The target is a ChsH2 C-terminal OB-fold domain-containing protein from Pseudomonadota, and the binder is a nanobody. None of these nanobodies has been made or assayed, so every structure and every effect on binding is a computed prediction. Residues are numbered sequentially along each chain, not by an antibody scheme.

Target sequence: MTEPVESPLAIYRRHLGRGELAYQYDPVSGRAVFYPRVAEAGRSGLEWRISRGLGSVYATTAIGTRDGGEYNVALIDLDEGFRMMSRVEGLPANEVRIGTRVQVRMRASESDGVLPVFDPVAG

Starting nanobody: QVQLQESGGGLVQPGGSLRLSCAASGDADSVQFVGWYRQSPGKQRELVATIDFLGVTNHVYSVKGRFTISRENAKNAWYLQMNSLKPEDTGVYYCHALLSDSSESWGQGTQVTVSS

In the starting model, the nanobody's CDR1 places Q32 against target F34, lays F33 over target L75 and M85, and pairs D29 with target R37. In CDR2, F53 and L54 meet the target's helical residues L9 and Y12, T50 and D52 rest on target M85, and N58 hydrogen-bonds to target Y71 and R87. CDR3 forms hydrogen bonds with target F34, R83 and Y58, while framework residues lean on the stretch from target T61 to R66. Each round compares one substitution with the parent sequence, meaning the best design up to that point.

Does the A28L variant, which enlarges a CDR1 alanine that has no stable contact with the target, lose affinity? Yes, it is predicted to lose affinity, and the parent sequence stays as it is. The leucine finds no lasting contact either, and over in CDR3, E104 loses its hydrogen bond to target Y58. The added hydrophobic surface seems to earn nothing here, though the contacts do not show how its effect reaches another loop.

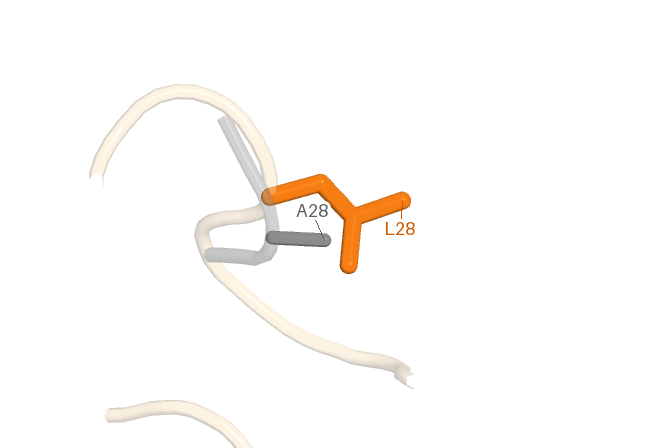
Close-up of A28L, with the old side chain in gray and the new one in orange; target residues, blue in these close-ups, are too distant to appear here. In every panel, a dashed line is a polar contact in that particular model; a bond that most other predictions lack is treated as absent in the text.

If we make Q32H, replacing the CDR1 glutamine that lies against target F34 and hydrogen-bonds to the backbone of target R83, do we lose affinity? Yes, predicted affinity falls sharply, and glutamine stays. The variant has no reliable modelled position on the target, so its contacts cannot be read. Histidine can form hydrogen bonds, but its rigid ring probably cannot place them where the longer, flexible glutamine does.

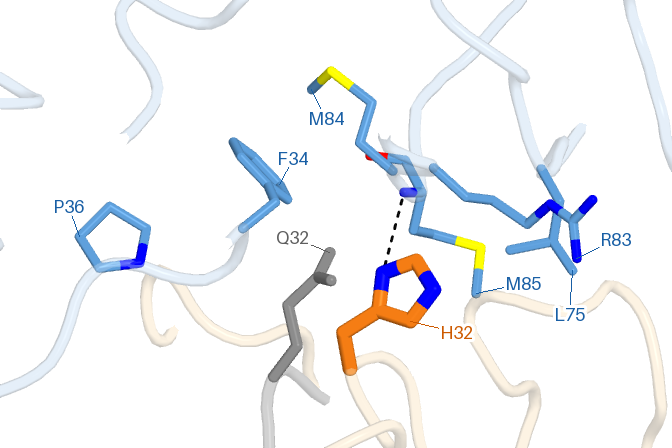
Q32H shown with target F34, P36, L75, R83, M84 and M85.

In the computational model, does D52Y, at a CDR2 aspartate resting on target M85, tighten or loosen the complex? It loosens the modelled complex and is not kept. Tyrosine touches the same methionine and gains no other partner. Aromatic rings often sit well against methionine, but this position may have too little room for one.

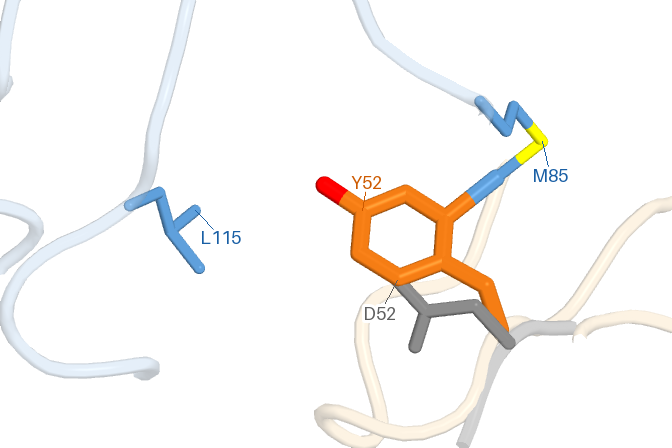
D52Y shown with target M85 and L115.

Can you tell me if F33Y, which adds a hydroxyl to the CDR1 ring covering target L75 and M85, compromises binding? It doesn't; predicted binding is about the same, and with no clear gain the parent sequence keeps phenylalanine. Tyrosine covers the same target residues. Its hydroxyl appears to be tolerated without finding a hydrogen-bond partner on the target.

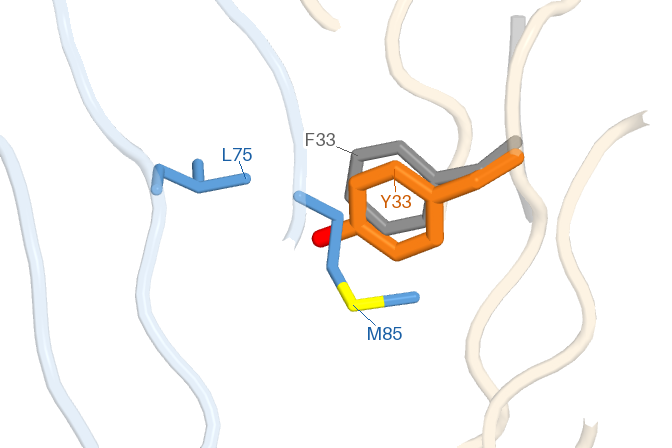
F33Y shown with target L75 and M85.

Does the F33N variant, which trades that same ring over target L75 and M85 for a small amide, lose affinity? No, it gains predicted affinity, and F33N enters the parent sequence. Asparagine still touches target M85 but no longer reaches L75, and the nanobody's D52 also loses its hold on M85. A gain with less contact is not something the contacts explain. One possibility is that a smaller side chain lets the neighbouring loops settle more comfortably on the target.

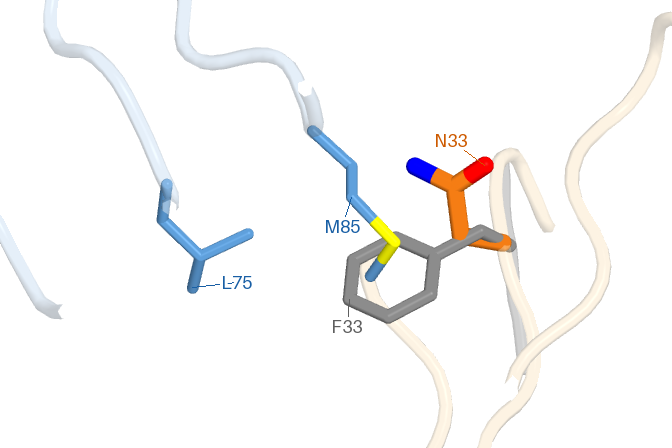
F33N shown with target L75 and M85.

If we make T50I, exchanging a CDR2 threonine on target M85 for a larger, fully hydrophobic residue, do we lose affinity? Yes, affinity is predicted to fall, so threonine remains. Isoleucine still meets target M85, and the nanobody's D52 regains contact with it, but N33 loses that contact and framework Y61 lets go of target R66. The extra bulk may shift how the nanobody sits around the methionine, or the threonine hydroxyl may be missed.

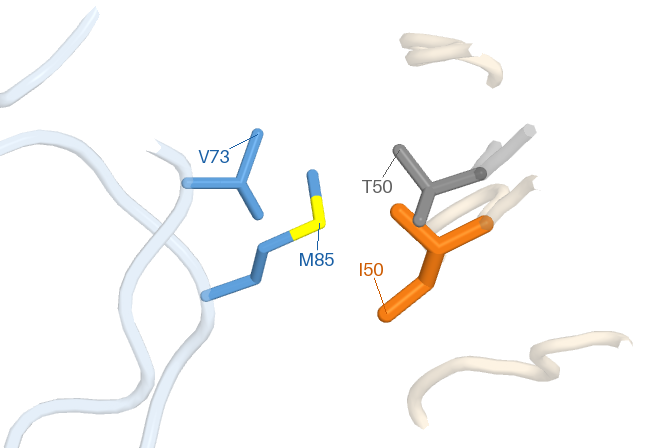
T50I shown with target V73 and M85.

In the model, does F53W tighten or loosen the complex, given that this CDR2 phenylalanine now nestles among target L9, Y12, F34, Y35 and P36? It tightens the modelled complex, and F53W joins F33N in the parent sequence. Tryptophan meets the same residues, and the nanobody's D29 gains a backbone hydrogen bond to target Y35. In exchange, L54 loses touch with target Y12 and R13, and V60 with target I63. The broader ring probably fills this aromatic, hydrophobic site well enough to outweigh those losses.

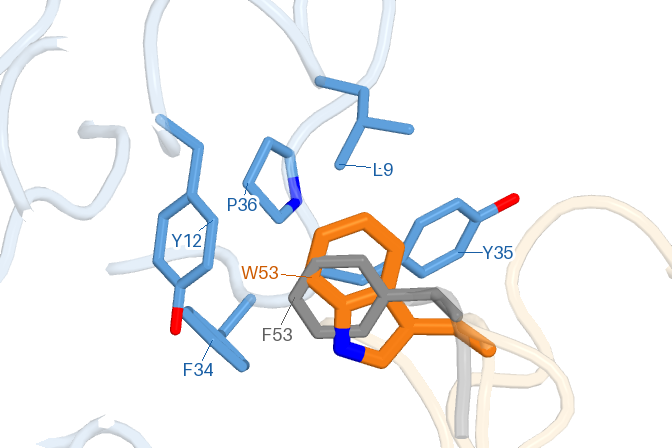
F53W shown with target L9, Y12, F34, Y35 and P36.

Can you tell me if S30W, at a CDR1 serine that only grazes target Y35 and R37, compromises binding? Yes, predicted binding is badly compromised, and the serine stays. Tryptophan does reach the target, lying against V33 and R37, so the contacts alone do not account for the drop. A large ring may crowd the place where CDR1 and CDR3 both approach that arginine.

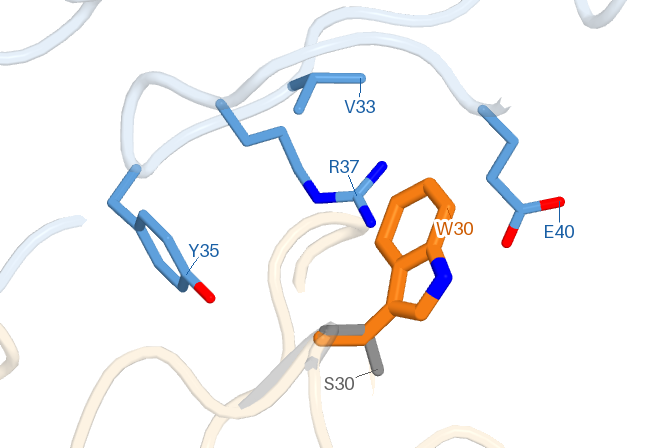
S30W shown with target V33, Y35, R37 and E40.

The CDR3 residue S100 makes a backbone-to-backbone hydrogen bond with target F34 and also hydrogen-bonds to target R37, so does the S100D variant lose affinity? No, it is predicted to gain affinity, and the parent sequence now carries F33N+F53W+S100D. Aspartate keeps the backbone bond, rests against target V33 and R37, and forms a salt bridge with R37. Elsewhere, the nanobody's D27 also pairs with that arginine, V56 picks up target D112, and Y61 returns to target R66. The likely reason for the gain is that a compact, negative side chain complements the positive arginine without disturbing the backbone pairing.

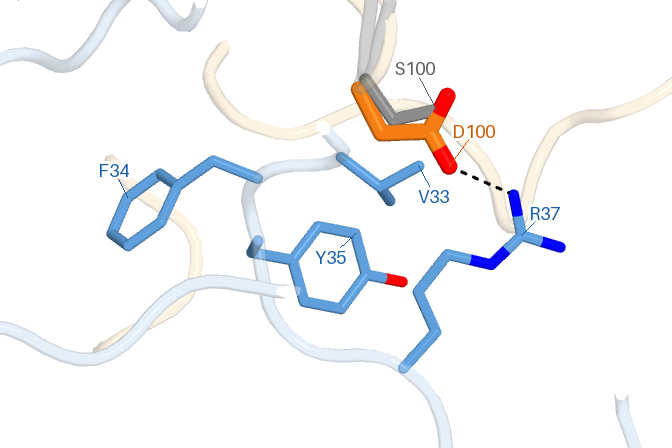
S100D shown with target V33, F34, Y35 and R37.

If we make S102R, where the CDR3 serine hydrogen-bonds to target R83 through its own backbone and also bonds to the backbone of R83, do we lose affinity? No, predicted affinity is roughly kept, but the substitution is not carried forward. Arginine retains the bond from its own backbone and lies along target F82 and R83, at the price of bringing two positive charges close together. The other serine bond disappears, as do the nanobody's V56 contact with target D112 and its N58 bond to target R87. The new packing and these costs seem to cancel.

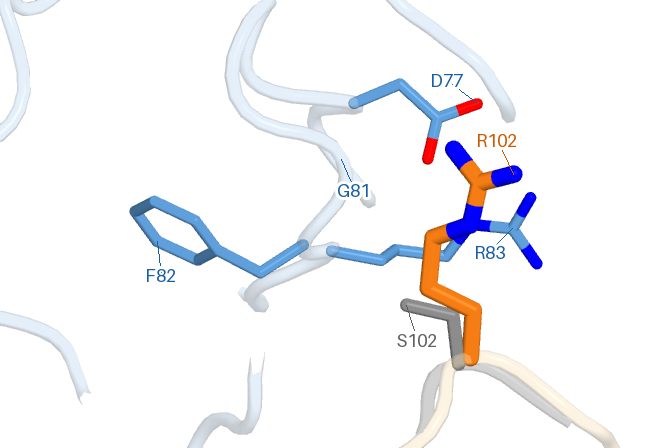
S102R shown with target D77, G81, F82 and R83.

Does D52R, which reverses the charge of a CDR2 aspartate that by now only brushes target M85, tighten or loosen the modelled complex? It loosens it greatly in the prediction, and aspartate is retained. The model cannot place this variant on the target with any certainty. Since tyrosine also fares worse here, limited space is a plausible common cause, and the positive charge may add to the penalty. A residue with little direct contact can still be hard to replace.

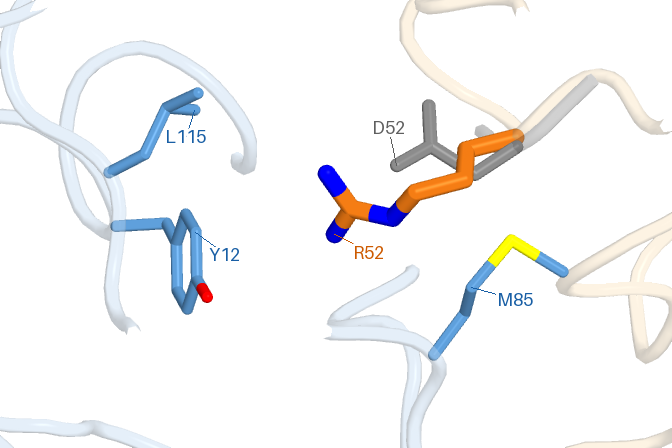
D52R, laid onto the parent sequence's pose, shown with target Y12, M85 and L115.

Can you tell me if T50Y, which puts an aromatic ring where the CDR2 threonine meets target M85, compromises binding? Yes, it severely compromises predicted binding and is set aside. Tyrosine still touches target M85, but framework L47 comes away from target T61. Isoleucine is harmful here and the larger tyrosine more so, which suggests that bulk at this position props the two surfaces apart.

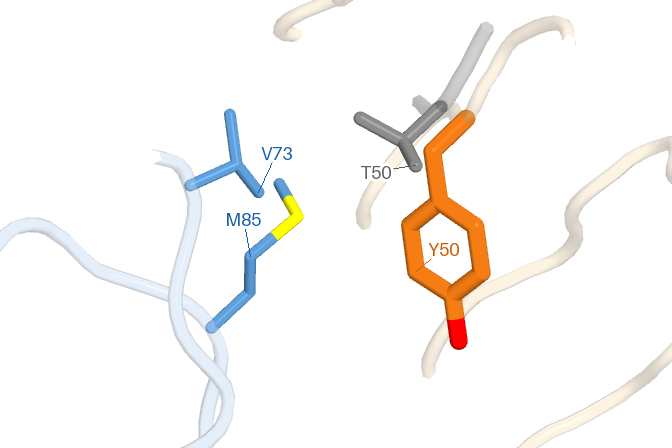
T50Y shown with target V73 and M85.

Does the E104M variant lose affinity, when the CDR3 glutamate it replaces has a hydrogen bond to target Y58 and a salt bridge with target R83? No, predicted affinity is essentially preserved, and the parent sequence is unchanged. Methionine gives up both polar interactions and instead rests against target Y58. That hydrophobic contact may make up the difference, or the polar interactions may be worth little because water competes for them.

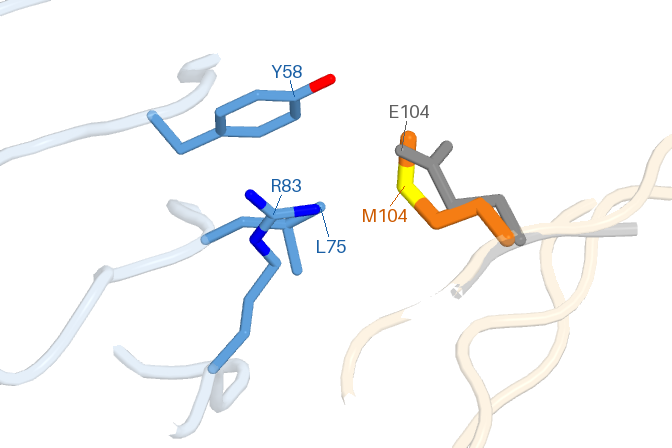
E104M shown with target Y58, L75 and R83.

If we make Q32M, now that this CDR1 glutamine hydrogen-bonds to the backbones of target F34 and R83 and lies against target F34 and Y35, do we lose affinity? Yes, predicted affinity falls steeply, so glutamine is kept. No dependable arrangement of the complex emerges. Methionine resembles glutamine in length and flexibility but lacks its amide, which points to the hydrogen bonds as the feature that matters.

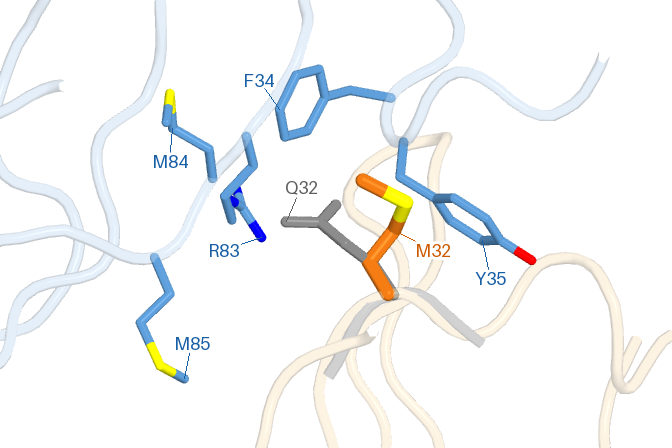
Q32M, laid onto the parent sequence's pose, shown with target F34, Y35, R83, M84 and M85.

In the computational model, does Q32I, a branched hydrophobic residue in place of the glutamine linking the target's F34 and R83 backbones, tighten or loosen the complex? It loosens the modelled complex drastically and is not adopted. The nanobody's placement is again too uncertain to give contacts. Isoleucine is shorter and has no polar group on its side chain, so it would presumably leave those target backbone groups without a partner.

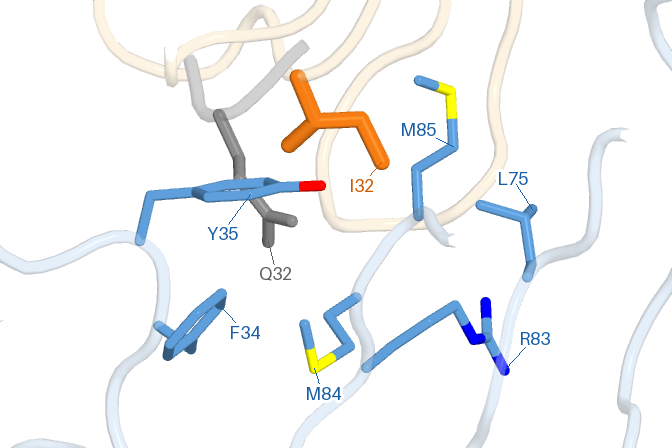
Q32I shown with target F34, Y35, L75, R83, M84 and M85.

Can you tell me if W53D, which puts a small acid in place of the CDR2 tryptophan among target L9, Y12, F34, Y35 and P36, compromises binding? Yes, predicted binding suffers heavily, and tryptophan stays. The model finds no convincing way to seat the variant. Aspartate would leave much of the site empty and bring a charge into hydrophobic surroundings, which fits the order here of tryptophan ahead of phenylalanine and aspartate far behind.

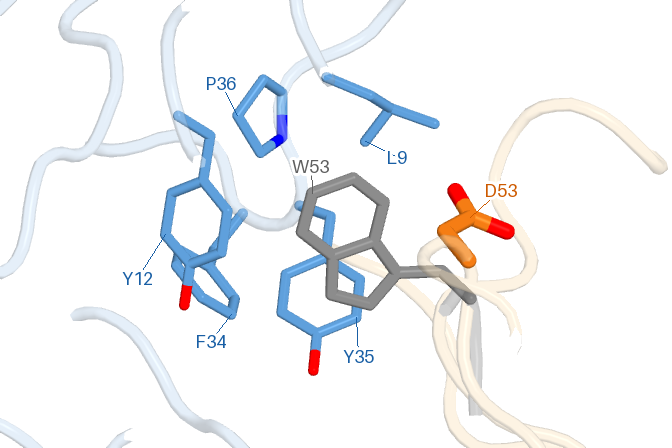
W53D shown with target L9, Y12, F34, Y35 and P36.

Does the Q32L variant lose affinity, with leucine replacing the glutamine that touches target F34 and Y35 and bonds to the target's F34 and R83 backbones? Yes, it is predicted to lose a great deal, and the parent sequence stands. This variant also lacks a trustworthy position on the target. Histidine, methionine, isoleucine and leucine all fare far worse than glutamine, suggesting that the site needs an amide at just this reach, whatever hydrophobic contact its aromatic neighbours offer.

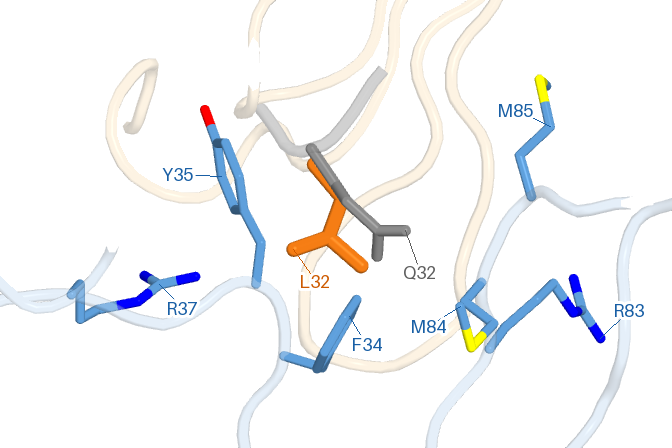
Q32L shown with target F34, Y35, R37, R83, M84 and M85.

The best design overall is F33N+F53W+S100D. It is predicted to bind far better than the starting nanobody, and its interface is modelled with confidence.

Final nanobody: QVQLQESGGGLVQPGGSLRLSCAASGDADSVQNVGWYRQSPGKQRELVATIDWLGVTNHVYSVKGRFTISRENAKNAWYLQMNSLKPEDTGVYYCHALLDDSSESWGQGTQVTVSS

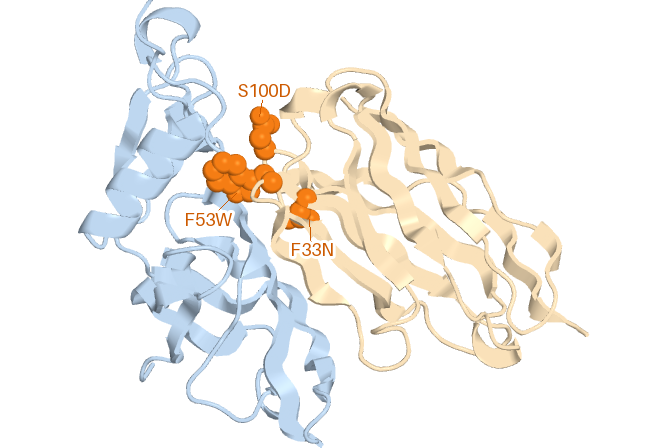
The whole final complex, with the target in pale blue, the nanobody in pale orange and the side chains that differ from the start as orange spheres.

What does this target want from a binder? The predictions favor glutamine at nanobody position 32, bonding to the backbones of target F34 and R83, and a large aromatic at 53, best of all tryptophan, in the site lined by target L9, Y12, F34, Y35 and P36. They favor aspartate at 100, which keeps the backbone pairing with target F34 and joins the nanobody's D27 in meeting target R37. Around target M85 they prefer small, polar side chains: asparagine at 33, threonine at 50 and aspartate at 52. The nanobody's N58, bonded to target Y71 and R87, and its framework residues L47 and Y61 also support the modelled interface, though no round varies them. Positions 102 and 104 look more forgiving, each accepting a very different side chain with little predicted change. The predictions argue against replacing Q32, putting a small acid at 53, or adding bulk at 28, 30, 50 or 52, even where the larger side chain makes new contact with the target.